Antibody Fv design against an S4-like RNA binding protein

The target is an S4-like RNA binding protein from Acholeplasmataceae: MNQFIMNNEIMTLTQFLKVNDYINSGGEAKYFLKEYVVLVNGIVCDQRGKKLYPKDIVIVNNDEYILIYDQES

Starting Fv, with heavy (HC) and light (LC) chains each numbered sequentially: VH: QITLKESGPTLVKPTQTLTLTCTFSGFSLDTSGVGVSWIRQPPGKALEWLASIWSGDRKFNNPSLKSRLTVTKDTSKNQVVLTMTNMDPVDTATYYCARPMGMYSDVADKNVWGQGTLVTVSS VL: DIQMTQSPSSLSTSVGDRVTITCRASQGISMFLAWYQQKPGKAPKLLIYAASSLVSGVASRFSGSGSGTDFTFTISSLQPEDVATYFCQQYYNGLWTFGQGTKLEIK

Predicted complex (target, then binder):
């Protein structure tokens, strides 16, 4: 399980995929989600604009992430 | 109101292929984050998940049965079809289709199961 | 893949008693565990999701706790209508598994 530190209390799945180098641009998200399995909190997600929050679990292919937001970190 | 109903044969002979149809209403498989799952229960025994199909045609099969299972959807008819090959008497069970639960209240409140259909596999 | 070990397999107790059922996952599943109630001849009914979140309309005597690998389901005061079989289910990775069930009876 990888820990991912958010800069804000909300980010989109596209931003998450880009920051973690799964895609190079936001335009690639649609095609990435069509080809690879992505789960958000145990639910299959193909929505590139899906909003992600602290404590969400995101699984991209087989890479597992817990999203963390800590204003003091 | 969300409903699901299983239909298909109730008696199948060993080695035959079982085909079950889940017809649902009150939701669409075009909606992101929505799926239909197949679960079975042998008489007096535990629930066993078989397969799920989600929006965007994402499919998951139980690894112990994966070579026997095919799940497909027809979104225009609000139907999901399960095909299970090489049936055996140990496959005798009640077969359910269900809308899966999720983490948040809007998804969990819409966890709904069909009534189930008993499929007997016998010579 | 992820095995769910549920205990006990059966339980007989009195109206008003506290009931505790446990599930253990063979690997960490975070909080993605559900509890179902099933009465004879009926489809399962979801009571609890995300380990501890009570489904709207479910009686407050039902509760769940745990994360990671060890999970507990509790009925704080058993009622006659709670006679059923209870199942846990993990939904961590899209490859669901159920516990073998706990048959609850009133003695």
């Amino acid at each position: 399980m990888n820990q991912f530190i958010m800069n804000n209390e909300i980010m989109t799945l596209t931003q998450f995929l880009k920051v973690n180098d799964y895609i190079n641009s936001g335009g690639e998200a649609k095609y990435f989600l069509k080809e690879y399995v992505v789960l958000v909190n145990g639910i299959v997600c193909d929505q590139r604009g899906k909003k992600l929050y602290p404590k969400d679990i995101v699984i991209v292919n087989n890479d597992e992430y817990i999203l963390i937001y800590d204003q003091e970190s | 109101q969300i409903t699901l109903k299983e239909s298909g044969p109730t008696l199948v002979k060993p080695t035959q292929t079982l085909t079950l149809t889940c017809t649902f209403s009150g939701f669409s498989l075009d909606t992101s984050g929505v799926g239909v799952s197949w679960i079975r229960q042998p008489p007096g025994k535990a629930l066993e998940w078989l397969a799920s199909i989600w929006s965007g045609d994402r499919k998951f099969n139980n690894p112990s049965l994966k070579s026997r299972l095919t799940v497909t959807k027809d979104t225009s008819k609000n139907q999901v079809v399960l095909t299970m090959t090489n049936m055996d008497p140990v496959d005798t069970a009640t077969y359910y289709c269900a809308r899966p639960m999720g983490m948040y209240s809007d998804v969990a409140d819409k966890n709904v199961w069909g009534q189930g259909t008993l499929v007997t596999v016998s010579s | 893949d992820i095995q769910m070990t549920q205990s006990p397999s059966s339980l007989s107790t009195s109206v008003g008693d506290r009931v505790t059922i446990t599930c253990r996952a063979s690997q960490g599943i975070s909080m993605f565990l559900a509890w179902y109630q099933q009465k004879p001849g009926k489809a399962p009914k979801l009571l609890i999701y995300a380990a501890s979140s009570l489904v709207s309309g479910v009686a407050s005597r039902f509760s769940g706790s745990g994360s990671g690998t060890d999970f507990t389901f509790t009925i704080s005061s058993l009622q006659p209508e709670d006679v059923a079989t209870y199942f846990c289910q993990q939904y961590y990775n899209g490859l669901w598994t159920f516990g073998q069930g706990t048959k609850l009876e009133i003695k």

Every structure and binding outcome here comes from computation rather than measurement.

1. With LC N93S, the binder is expected to bind less tightly. In CDR-L3, the asparagine only grazes target L39, and the serine variant cannot be placed reliably on the target. So faint a contact does not explain the loss. The starting Fv remains the working design.

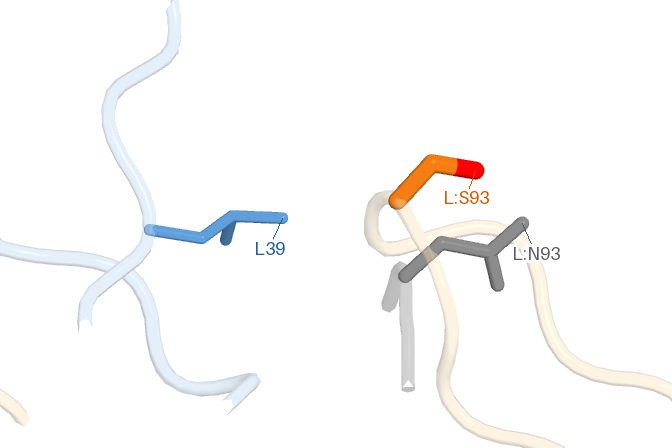
LC N93S beside target L39, with the old side chain gray, the new one orange and target residues blue. Each close-up shows one of several predicted models, with close polar atoms joined by dashes; a bond that most other predictions lack is treated as absent in the text.

2. Predicted affinity rises sharply after HC R58K. Like the arginine, this CDR-H2 lysine hydrogen-bonds to the backbone of target L33, K34 and Y36 and rests against target V44. Backbone carbonyls at the end of a helix suit a positive group, and lysine's compact tip may fit better, though the unchanged contacts cannot confirm that. HC K58 joins the working design.

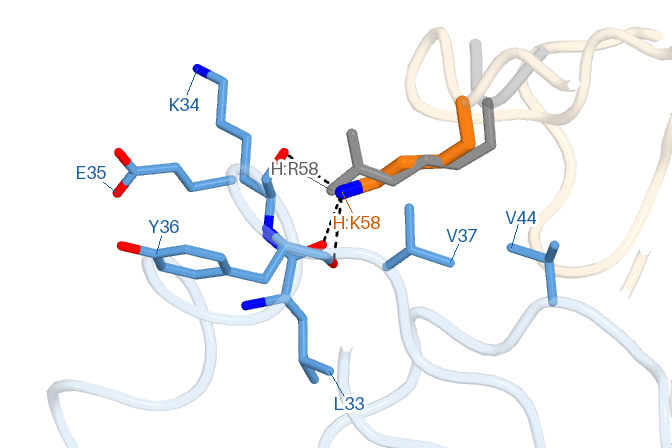
HC R58K with target L33, K34, Y36 and V44.

3. HC K58L is a large setback for modelled binding. Leucine's side chain cannot donate the hydrogen bonds that lysine makes to the target backbone, and no dependable binding mode emerges. A hydrophobic group near target V44 is apparently not enough, so lysine stays.

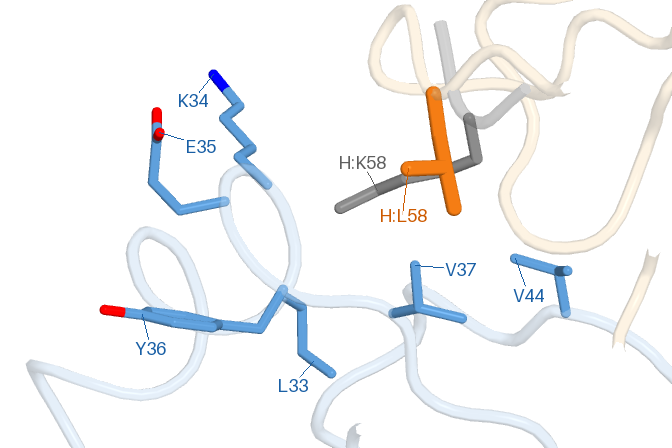
HC K58L with target L33, K34, Y36 and V44.

4. The model says LC Y91D greatly weakens the interface. This CDR-L3 tyrosine brushes target N41 and G42, while the aspartate variant has no clear placement. The ring may support the surrounding loops, or a charge may be costly in this spot. The change is dropped.

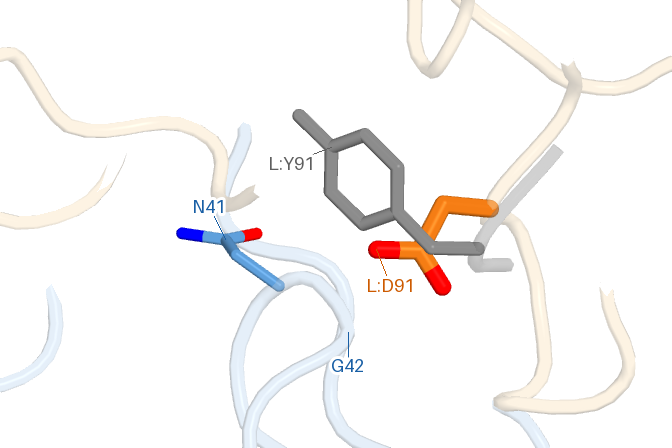
LC Y91D near target N41 and G42.

5. LC N93Q leaves the Fv a weaker binder in the prediction. Glutamine keeps asparagine's slight contacts with target L39 and I59 and just reaches target E64, so the extra length buys no firm interaction. Elsewhere, HC K58 loses its hydrogen bond to the target K34 backbone. Asparagine is kept.

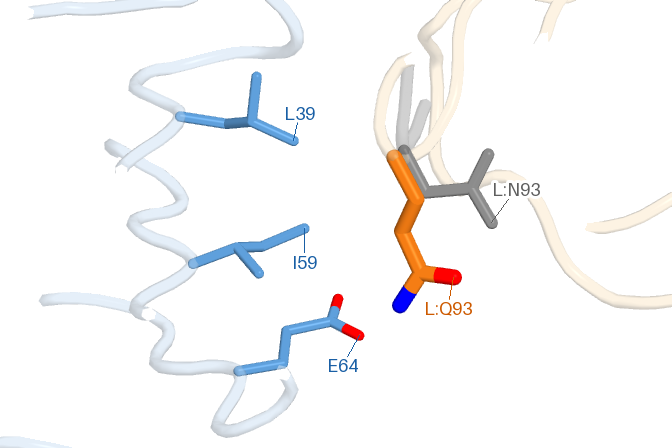
LC N93Q with target L39, I59 and E64.

6. With HC S32R, binding is expected to be much looser. The CDR-H1 serine hydrogen-bonds to target D46 and lies against Q47. Arginine lies against both and bonds to the D46 backbone instead. LC Y91 gains packing on target G42, while HC K58 loses its bond to target K34. Placing a positive charge near an aspartate looks attractive, but the short hydroxyl probably fits this loop better. Serine stays.

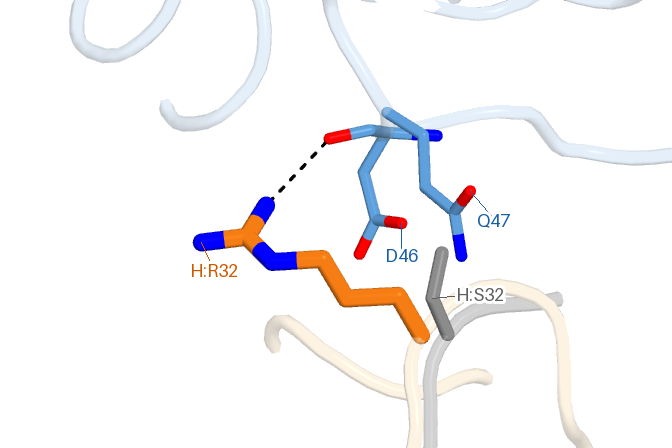
HC S32R with target D46 and Q47.

7. Computed affinity falls steeply after LC N93W. Asparagine's light touch on target L39 and I59 gives way to a complex with uncertain geometry. Tryptophan may be too bulky, but since serine and glutamine also lose ground, asparagine may have a specific role in shaping CDR-L3. The working design is unchanged.

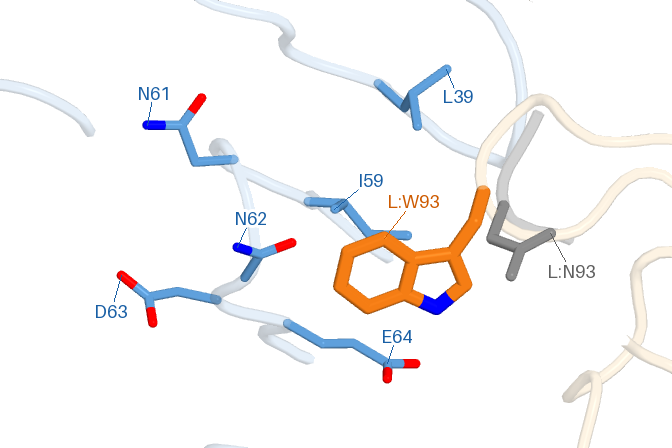
LC N93W with target L39, I59 and N61 through E64.

8. LC G94M is predicted to be a major setback for binding. The CDR-L3 glycine only skims target L39, and with methionine the model cannot settle on a pose. The loop may need glycine's backbone freedom or lack room for a side chain, so glycine remains.

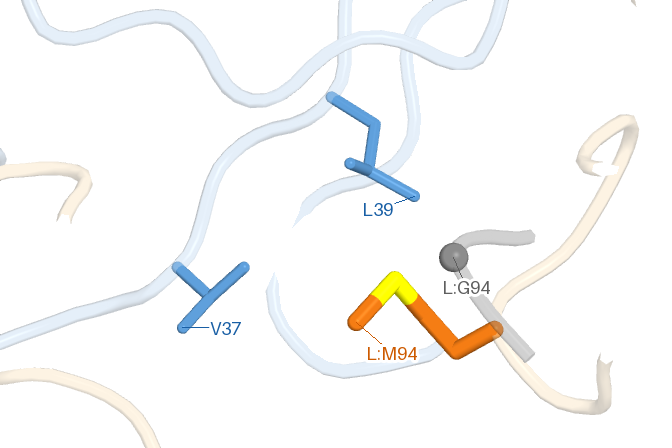
LC G94M near target V37 and L39.

9. According to the model, LC Y92T weakens the interface. This CDR-L3 tyrosine lies across target strand residues I57, I59 and E64 and hydrogen-bonds to E64. Threonine makes only glancing contact with target G42 and I59, and seems too short to cover the isoleucines or reach the glutamate. Tyrosine is retained.

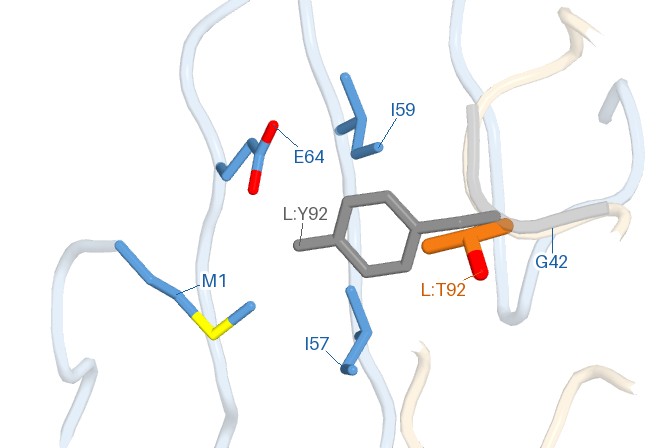
LC Y92T with target G42, I57, I59 and E64.

10. LC Y92N gives a weaker predicted binder. Tyrosine's packing and hydrogen bond are replaced by marginal contacts with target L39, G42, I59 and E64. HC M103 picks up packing against target V40, but that apparently cannot make up for the missing ring. The change is set aside.

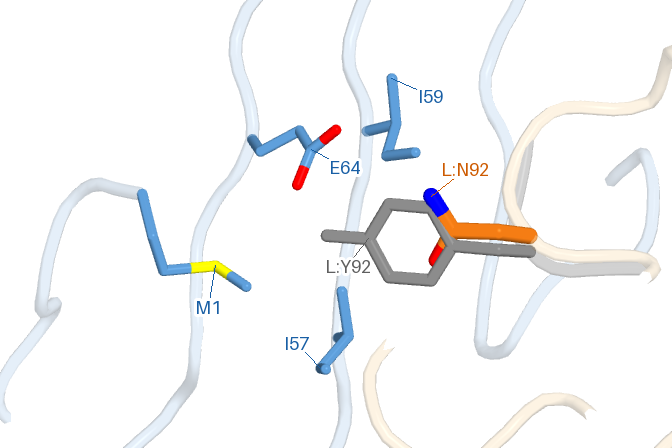
LC Y92N with target M1, I57, I59 and E64.

11. With LC F32Y, the Fv is expected to bind far less tightly. The CDR-L1 phenylalanine sits against target N41 and I57. Tyrosine keeps both contacts and adds a hydrogen bond to N41, so the contacts alone do not account for the drop. Crowding, or stripping water from the hydroxyl, may cost more than the bond returns. The change is not kept.

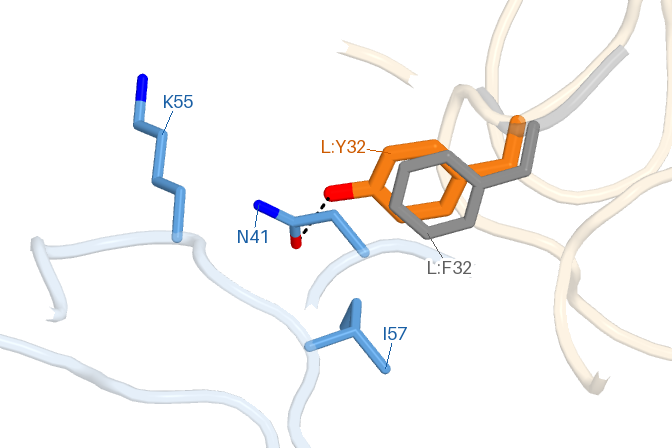
LC F32Y with target N41, K55 and I57.

12. Relative to the working design, modelled affinity decreases after LC Y92G. The ring's contacts with target I57, I59 and E64 disappear, glycine forms a backbone-to-backbone hydrogen bond with target G42, and the Fv shifts. HC F60 now meets target L39, LC F32 meets target D56, and LC S30 bonds to the target K55 backbone. In exchange, HC S32 and HC M103 lose their packing on target Q47 and C45, respectively, and HC K58 loses its bond to target K34. The rearrangement does not seem to replace the tyrosine, which stays.

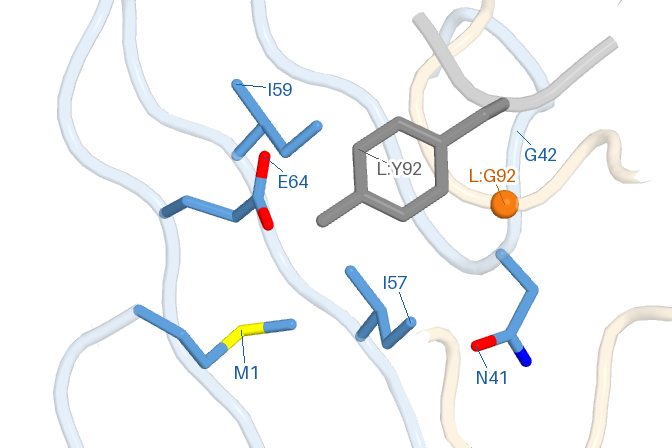
LC Y92G with target G42, I57, I59 and E64.

13. HC F60Y is a severe setback for predicted binding. In CDR-H2, phenylalanine nestles against target V37 and V44, whereas the tyrosine variant yields no trustworthy pose. These nonpolar valines probably offer a hydroxyl neither room nor a partner. Phenylalanine is kept.

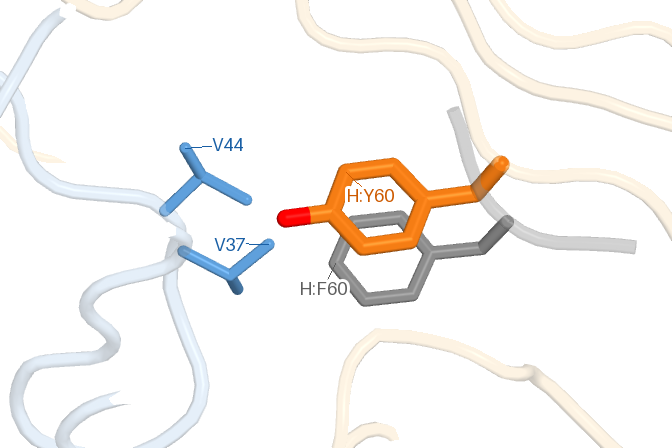
HC F60Y with target V37 and V44.

14. The model says LC F32L greatly strengthens the interface. Leucine contacts target N41 and I57 just as phenylalanine does, so the gain may reflect a better fit of the smaller nonpolar side chain. HC K58 loses its bond to target K34 here too, which suggests that this loss alone does not explain the earlier setbacks. The working design now carries LC L32 alongside HC K58.

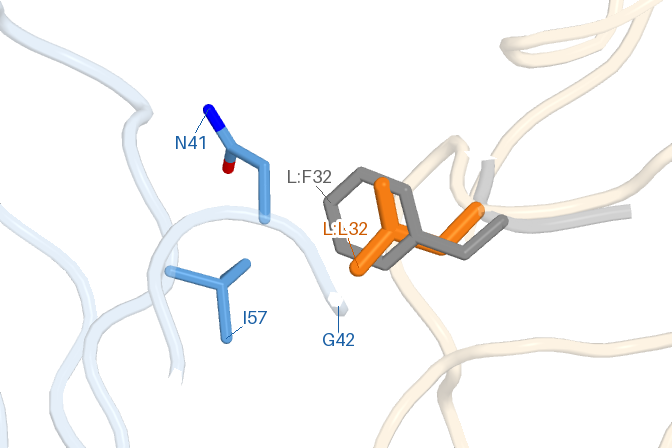
LC F32L with target N41, G42 and I57.

15. HC G102N leaves the Fv about as good a binder in the prediction. Both glycine and asparagine make only slight contact with target I43 from CDR-H3. HC Y104 gains packing on that isoleucine without a clear benefit. The position appears to have spare room, and the working design keeps glycine.

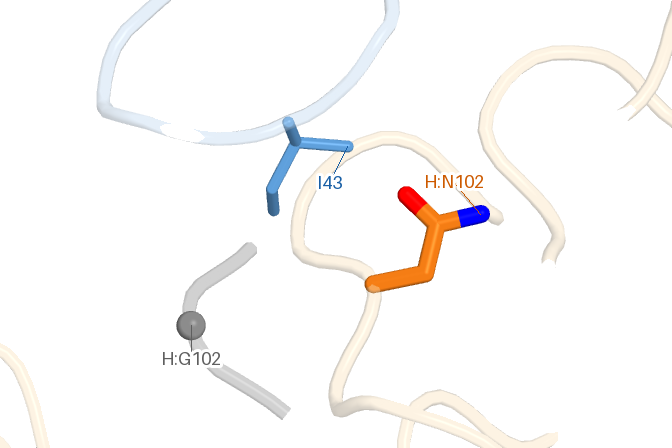
HC G102N near target I43, with the old binder laid onto the new pose.

16. With LC Y91F, the binder is expected to bind about as tightly. Either ring brushes target N41 and G42, and HC M103 gains packing against target N41. Taken with the aspartate result, this suggests that the ring matters and its hydroxyl is dispensable. The change is not carried forward.

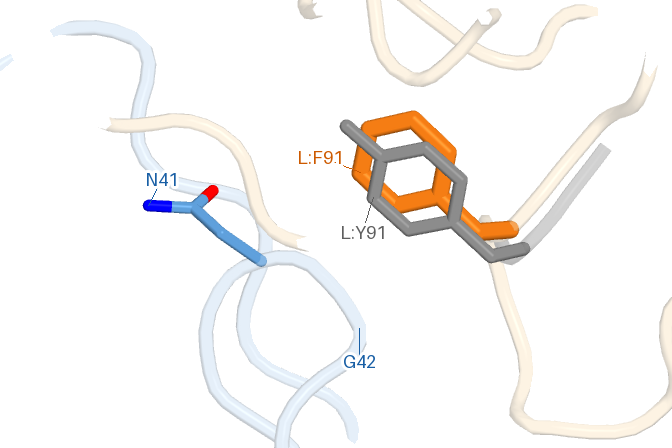
LC Y91F near target N41 and G42.

17. Predicted affinity drops sharply after LC L32D. Leucine rests on target N41 and I57, but the aspartate variant cannot be positioned with confidence. A carboxylate is probably a poor neighbor for isoleucine, consistent with the penalty for tyrosine's polar hydroxyl here. Leucine stays.

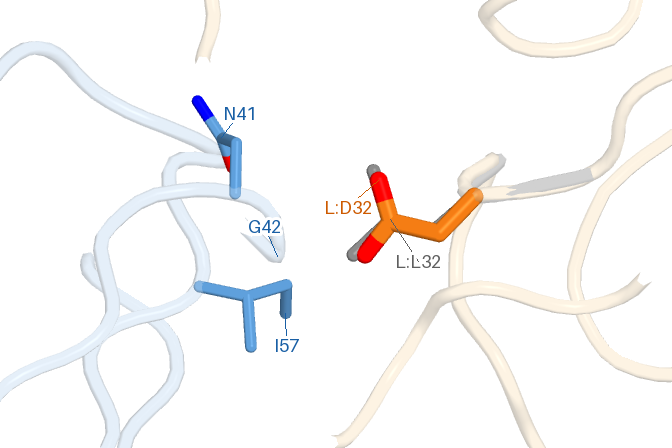
LC L32D with target N41, G42 and I57, with the variant laid onto the earlier design's pose.

The best design overall is HC R58K/LC F32L. It has a confidently modelled interface and is predicted to bind far better than the starting Fv: VH: QITLKESGPTLVKPTQTLTLTCTFSGFSLDTSGVGVSWIRQPPGKALEWLASIWSGDKKFNNPSLKSRLTVTKDTSKNQVVLTMTNMDPVDTATYYCARPMGMYSDVADKNVWGQGTLVTVSS VL: DIQMTQSPSSLSTSVGDRVTITCRASQGISMLLAWYQQKPGKAPKLLIYAASSLVSGVASRFSGSGSGTDFTFTISSLQPEDVATYFCQQYYNGLWTFGQGTKLEIK

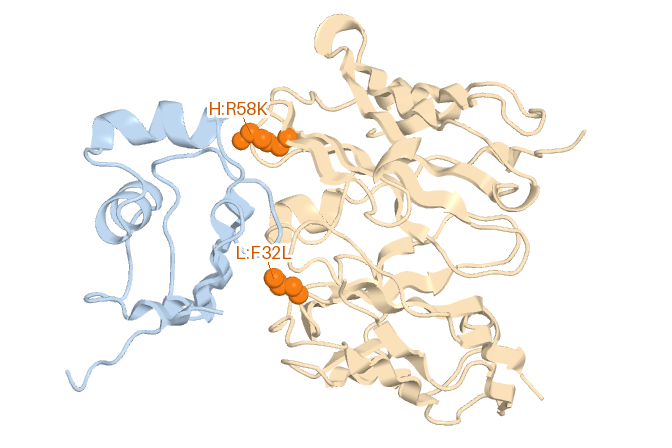
The final complex, with the target pale blue, the binder pale orange, and HC K58 and LC L32 as orange spheres.

On the heavy chain, the predictions favor lysine at HC 58, donating hydrogen bonds to the backbone of target L33 and Y36, and a small hydroxyl at HC 32 for target D46. HC F60 and HC W54, the latter never varied, cover the nonpolar patch of target V37, I43 and V44.

On the light chain, they favor a compact hydrophobic residue at LC 32 against target N41 and I57, with LC S30 also meeting I57. Tyrosine at LC 92 spans target M1, I57 and I59 and hydrogen-bonds to target E64. Its neighbors matter despite little direct contact: an aromatic ring at LC 91, asparagine at LC 93 and glycine at LC 94 are preferred over the alternatives tried.

The predictions disfavor tyrosine at HC 60 or LC 32, aspartate at LC 32 or LC 91, arginine at HC 32, leucine at HC 58 and small residues at LC 92. Both predicted gains come from keeping a contact's chemistry while making the side chain a little smaller.